# Mutations in a minibinder against Borrelia single-stranded DNA-binding protein

Target, the single-stranded DNA-binding protein from Borrelia: MIFKEWKSDVGFMMMGVLMSDINNITLSGRLVRDSLLFYSSTNLAILNFSIANNIKVKRKGEWRDNAQFFNCVLFGKLAETLIHFLSKGKQVVVHGSMRHEYYKDKHSGVDKIKSIIFVDQLRLFDSDSKHYNPKVDIPIPVPACEFNEDIPF

Starting minibinder: GTATYREASAAMRRLGVRDPDDRMELFQDAARPLLRARAIRATELPGDDWRLDFLVSPRERDRLLRRIARDHPELRHAAEAIRQALRLNQ

However plausible, the structures and binding effects described here were computed, not measured.

Trial 1. Trp50→Tyr reduced an aromatic side chain in the binder's third strand that had rested against target Phe38 and Phe153. Engineered into the starting design, the mutation tightened predicted binding, and the variant became the parent for the next trial. Tyr50 retained only Phe38, and the binder shifted, losing its salt bridges to target Lys106 while Gln28 and Arg32 met target Leu36 and Arg33, respectively. The smaller ring may have allowed a better overall seating.

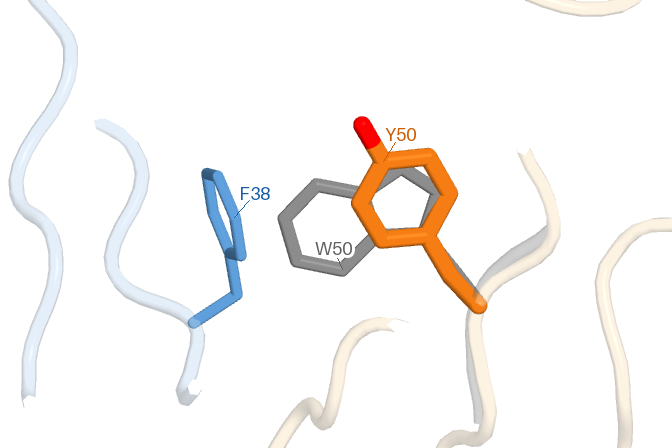
Trp50→Tyr beside target Phe38, with the old binder overlaid on the new pose, the old side chain gray, the new one orange and the target blue. Throughout, dashed lines are the polar contacts of just the one model drawn; the text follows the consensus of the predictions, so the two can differ.

Trial 2. Glu44→Leu removed a charge from the binder's second strand, where the glutamate had touched target Phe38 and shared a backbone hydrogen bond with target Tyr39. The resulting interface was predicted to be more stable, and the mutation was carried forward. Leu44 kept both interactions and also reached target Glu149 and Pro152. A hydrocarbon side chain probably suited this aromatic and acidic neighborhood better than a carboxylate, which is costly to strip of water.

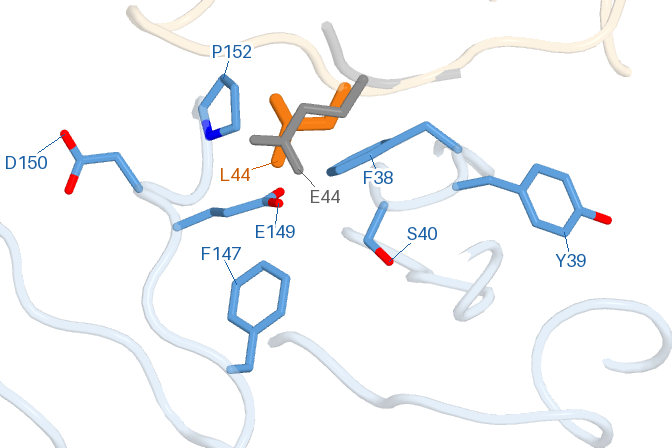
Glu44→Leu among target Phe38, Tyr39, Glu149 and Pro152.

Trial 3. Thr43→Ile enlarged a second-strand residue that had only grazed target Tyr39 and Ser40. This binder fell far short of the parent in predicted binding and was set aside. It could not be placed reliably on the target. Both residues are β-branched and suit strands, and the original contacts did not explain the loss.

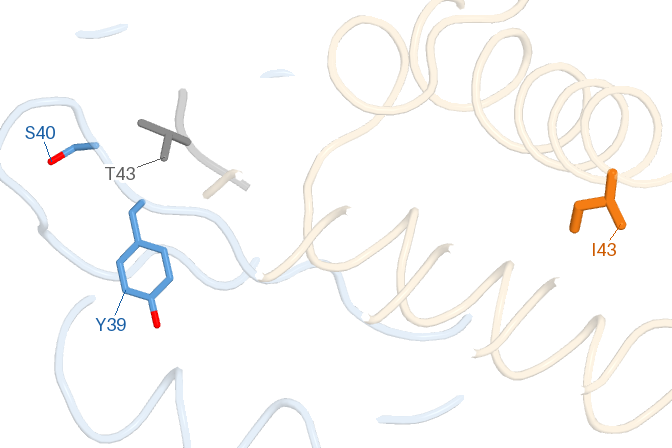
Thr43→Ile overlaid on the parent's pose, near target Tyr39 and Ser40.

Trial 4. Arg36→Tyr replaced a residue in the binder's second helix that had formed a salt bridge with target Asp34. The computed comparison favored the parent, which was retained. Tyr36 lay against target Arg33 and Leu36, but the binder moved, and its Gln28 and Arg32 lost their packing on that patch. The ring apparently did not repay the loss of the charge pair and neighboring contacts.

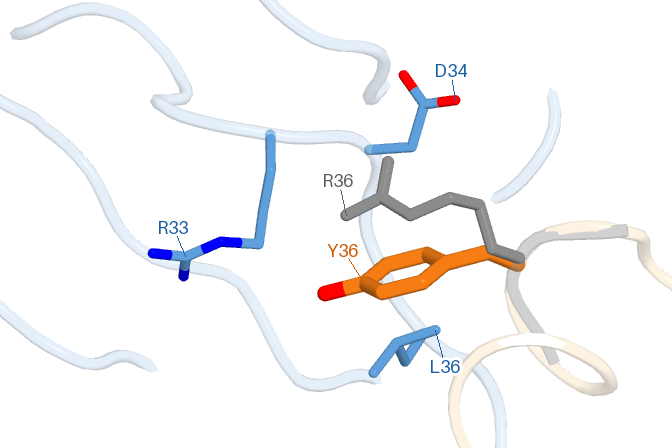
Arg36→Tyr in the new pose, with target Arg33, Asp34 and Leu36.

Trial 5. Arg32→His shortened a second-helix side chain that had lain along target Arg33 and Asp34 and hydrogen-bonded to the latter's backbone. The binder bearing it was predicted to underperform the parent by a wide margin and was dropped. No dependable binding mode emerged. Histidine probably lacked the reach for that hydrogen bond, a loss that seemed to outweigh any relief of repulsion from target Arg33.

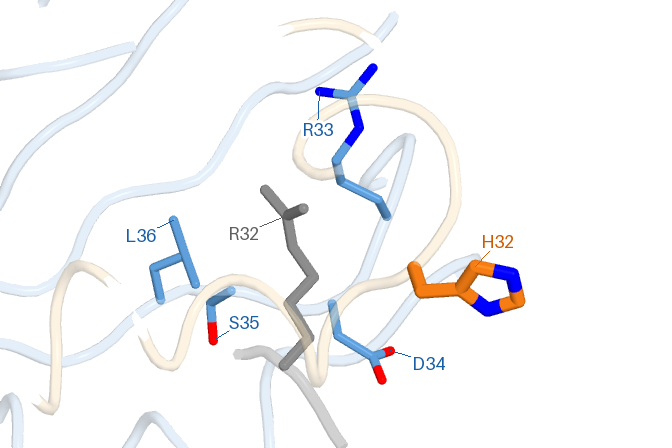
Arg32→His overlaid on the parent's pose, beside target Arg33 through Leu36.

Trial 6. Arg41→Lys altered a second-strand residue that had leaned on target Tyr39 and hydrogen-bonded to target Asn43. In predicted binding it was neither a gain nor a loss, and arginine stayed. Lys41 reproduced both contacts, suggesting that a long aliphatic stem with a positively charged donor at its tip was sufficient.

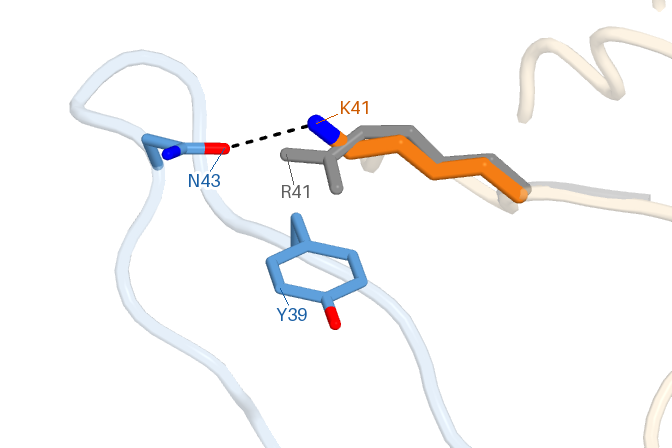
Arg41→Lys with target Tyr39 and Asn43.

Trial 7. Arg41→Pro changed the same binder residue, the partner of target Tyr39 and Asn43. Introduced into the parent, it greatly loosened predicted binding and was not kept. The binder's placement became uncertain. Proline has neither a long donor side chain nor a backbone amide hydrogen, so it may have both removed the contacts and distorted the strand.

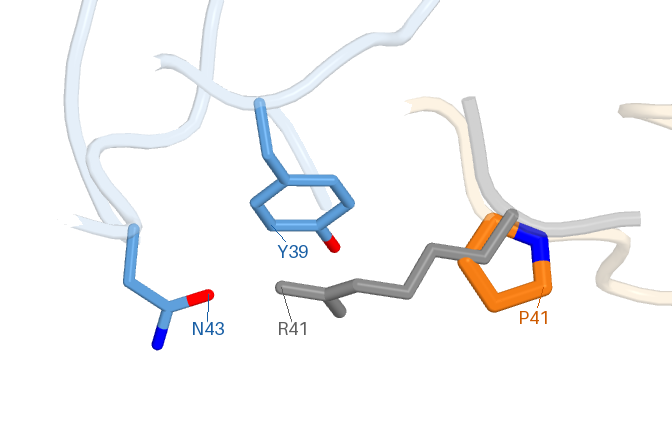
Arg41→Pro overlaid on the parent's pose, near target Tyr39 and Asn43.

Trial 8. Met24→Val + Arg38→Asn changed a second-helix methionine that had brushed target Pro152 and a loop arginine that had packed against and hydrogen-bonded to target His84. The modelled interface was less stable, and the parent stood. In a shifted pose, Val24 had no consistent partner and Asn38 scarcely reached His84. The lost hydrogen bond was a plausible cause, although the two mutations were not separated.

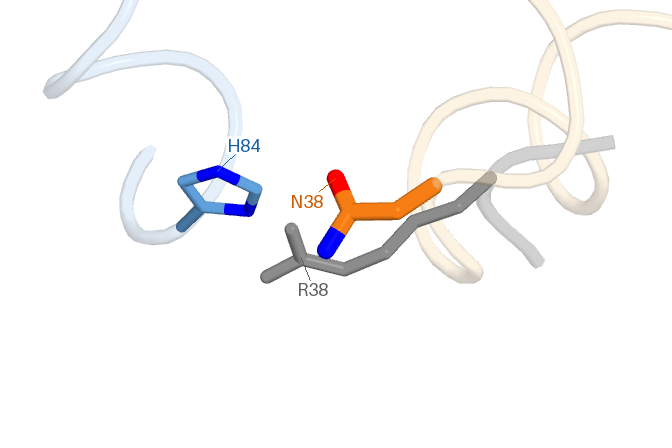
Arg38→Asn beside target His84.

Trial 9. Ala42→Ser + Asp48→Pro replaced a strand alanine, which had touched target Phe38 and paired with the backbone of target Tyr39, and a loop aspartate near the like-charged target Asp150. The variant trailed the parent badly in predicted binding and was discarded. No reliable complex was obtained. A hydroxyl beside the aromatic ring, a constrained loop, or both could have been responsible.

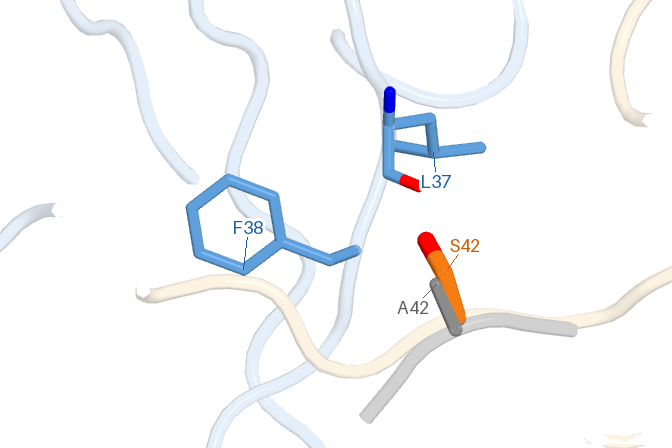
Ala42→Ser overlaid on the parent's pose, near target Leu37 and Phe38.

Trial 10. Gln28→Met exchanged a polar second-helix side chain that had rested on target Leu36. The computed comparison favored the variant, which became the parent. Met28 spanned target Leu36, Phe38 and Pro152, while binder Leu44 and Tyr50 lost touch with that proline and binder Asp48 gained a salt bridge to target Lys106. The flexible thioether probably filled this hydrophobic patch better than the amide had.

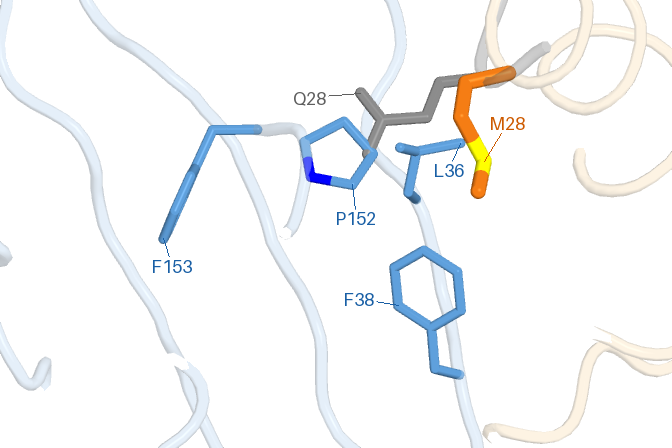
Gln28→Met among target Leu36, Phe38, Pro152 and Phe153.

Trial 11. Arg41→Phe + Tyr50→Val replaced the arginine that had engaged target Tyr39 and Asn43 and the tyrosine that had met target Phe38. The binder bearing both was predicted to perform far below the parent and went no further. Its position on the target was unresolved. Phenylalanine offers no side-chain hydrogen bond and valine has little reach, so either might have contributed.

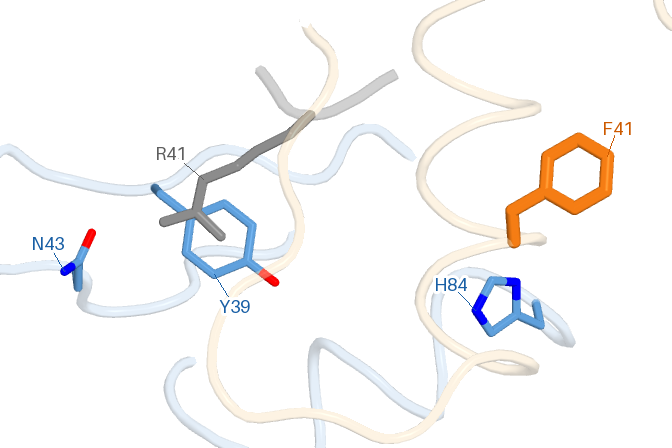
Arg41→Phe overlaid on the parent's pose, with target Tyr39, Asn43 and His84.

Trial 12. Asp21→Thr neutralized a second-helix residue in marginal contact with target His107. In terms of predicted binding, the variant was about level with the parent, which was kept. Thr21 found no lasting partner, consistent with a peripheral position that contributed little.

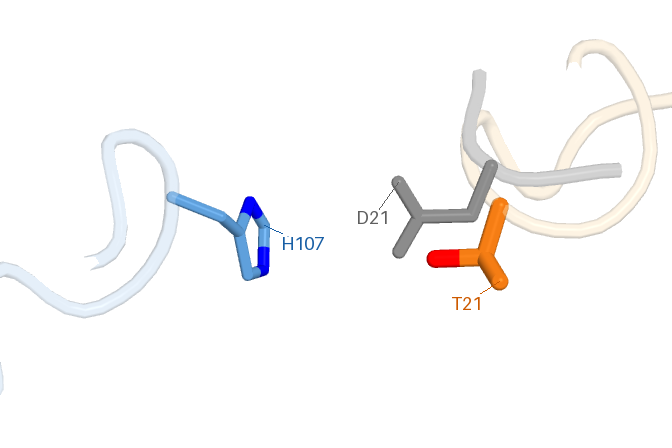
Asp21→Thr near target His107.

Trial 13. Arg32→Asn + Arg41→Trp removed two binder arginines. The first had contacted target Arg33, Asp34 and Leu36, and the second target Tyr39 and Asn43. Built into the parent, the pair sharply weakened predicted binding and was rejected. No trustworthy pose remained. Both arginines had donated hydrogen bonds that their replacements may have been unable to make, but the loss could not be assigned to either alone.

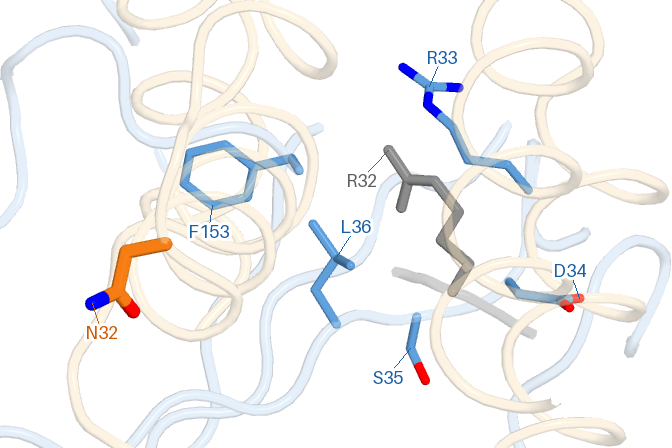
Arg32→Asn overlaid on the parent's pose, with target Arg33, Asp34, Leu36 and Phe153.

Trial 14. Met28→Ser cut back the side chain that had bridged target Leu36, Phe38 and Pro152. The interface was predicted to be much less stable, so methionine remained. The binder adopted a different pose, with Ser28 against target Phe3. A small polar residue presumably left the hydrophobic patch unfilled, supporting an anchoring role for Met28.

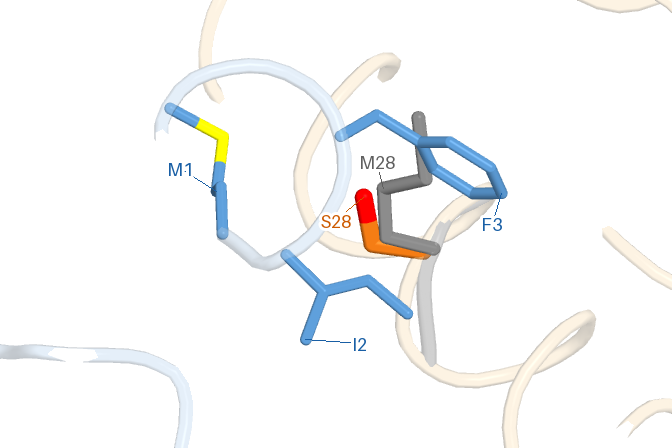
Met28→Ser in the new pose, beside target Met1, Ile2 and Phe3.

Trial 15. Arg38→Phe + Leu44→Ile changed the hydrogen-bond partner of target His84 and the leucine that had engaged target Phe38 and Tyr39. This binder underperformed the parent in predicted binding and was not retained. Binder Phe38 met target Ile83 and His84 without the hydrogen bond, while Ile44 kept the leucine's contacts and added target Glu149. The pose shifted, separating binder Met28 from target Leu36 and breaking the bond from binder Arg32 to the target backbone. These indirect losses may have mattered, whichever mutation caused them.

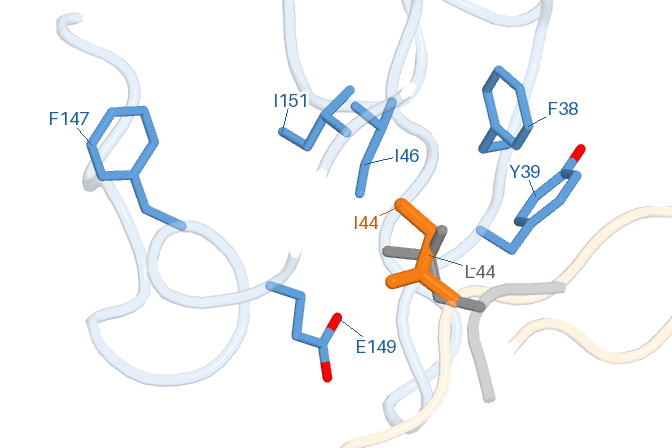
Leu44→Ile among target Phe38, Tyr39, Glu149 and Ile151.

Trial 16. Leu44→Phe placed a ring where leucine had packed against target Phe38 and paired with the backbone of target Tyr39. Against the parent, the computed result was far worse, and leucine was kept. Phe44 nevertheless preserved both interactions and reached target Asp150, and further contacts formed elsewhere. The contacts did not explain the result, though the rigid ring may have fitted poorly.

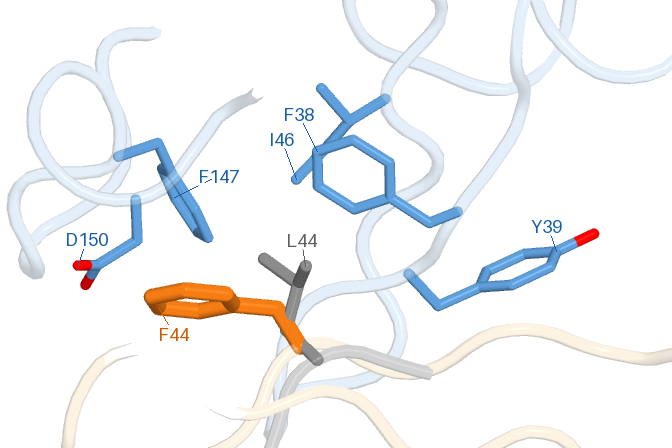
Leu44→Phe among target Phe38, Tyr39, Phe147 and Asp150.

Trial 17. Leu44→Ala truncated the same binder residue beside target Phe38 and Tyr39. The variant was predicted to bind less well than the parent and was set aside. Ala44 maintained the backbone hydrogen bond but no longer reached Phe38, suggesting that side-chain packing added to what strand pairing supplied.

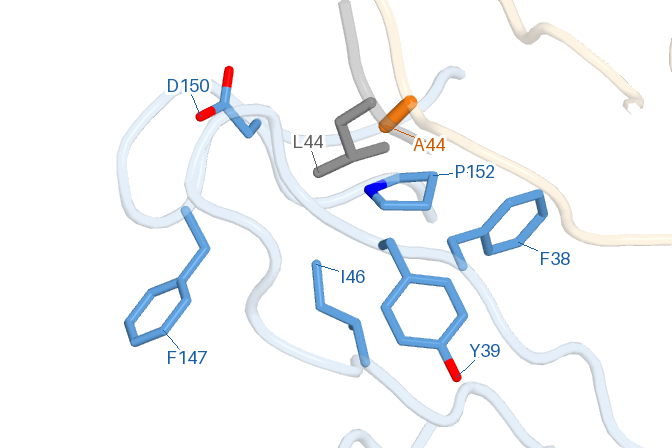
Leu44→Ala among target Phe38, Tyr39, Ile46 and Pro152.

Trial 18. Ala42→Met + Thr43→Ile enlarged adjacent second-strand residues. In this parent, the alanine had made only a backbone hydrogen bond to target Tyr39, which the threonine had just skimmed. In predicted binding the pair was an improvement, and both were kept. Met42 preserved the bond and covered target Phe38, while Ile43 settled against Tyr39. Binder Leu44 gained target Ser40, and binder Tyr50 gained target Pro152 and a hydrogen bond to the backbone of target Asp150. Broader nonpolar packing was the likely benefit. Thr43→Ile alone had been strongly unfavorable in trial 3, so its effect may have depended on Met42 or on the intervening arrival of Met28.

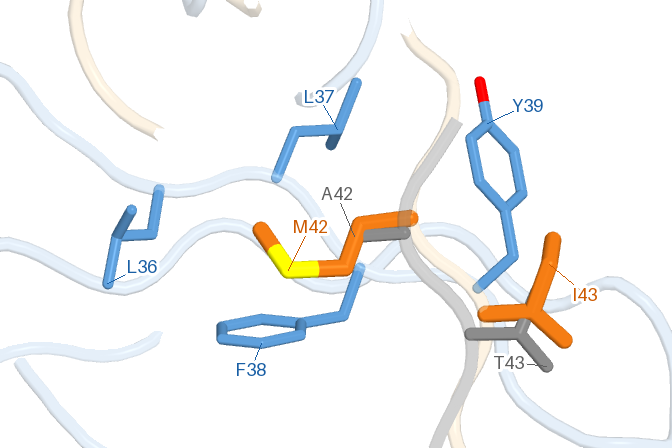
Ala42→Met + Thr43→Ile along target Leu36, Leu37, Phe38 and Tyr39.

The best design carried Gln28→Met + Ala42→Met + Thr43→Ile + Glu44→Leu + Trp50→Tyr. It had a confidently modelled interface and was predicted to bind far better than the starting design.

Final minibinder: GTATYREASAAMRRLGVRDPDDRMELFMDAARPLLRARAIRMILLPGDDYRLDFLVSPRERDRLLRRIARDHPELRHAAEAIRQALRLNQ

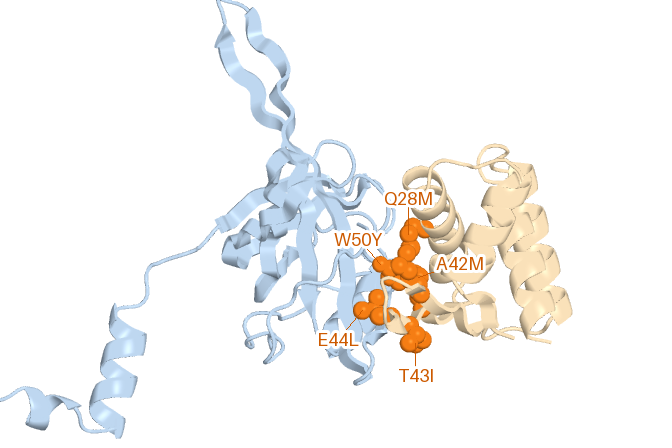
The whole final complex, with the target pale blue, the binder pale orange and the side chains that differ from the start as orange spheres.

The predictions favored a binder that paired a strand with the target backbone at Tyr39 and covered target Leu36, Phe38 and Pro152 with nonpolar side chains. On the binder, this meant methionine at 28, methionine and isoleucine together at 42 and 43, and tyrosine in preference to tryptophan at 50. Position 44 did best with the intermediate bulk of leucine, ahead of glutamate, alanine and phenylalanine.

Around that core, the predictions favored long, positively charged binder side chains: Arg32 for the backbone of target Asp34, Arg36 for its carboxylate, arginine or lysine at 41 for target Tyr39 and Asn43, and, less certainly, Arg38 beside target His84. They disfavored serine at 28, histidine at 32, tyrosine at 36 and proline at 41, and aromatic residues at 38 or 41 fared poorly in the combinations tried. Added hydrophobic surface appeared to help where it fitted the central patch and left these polar contacts in place.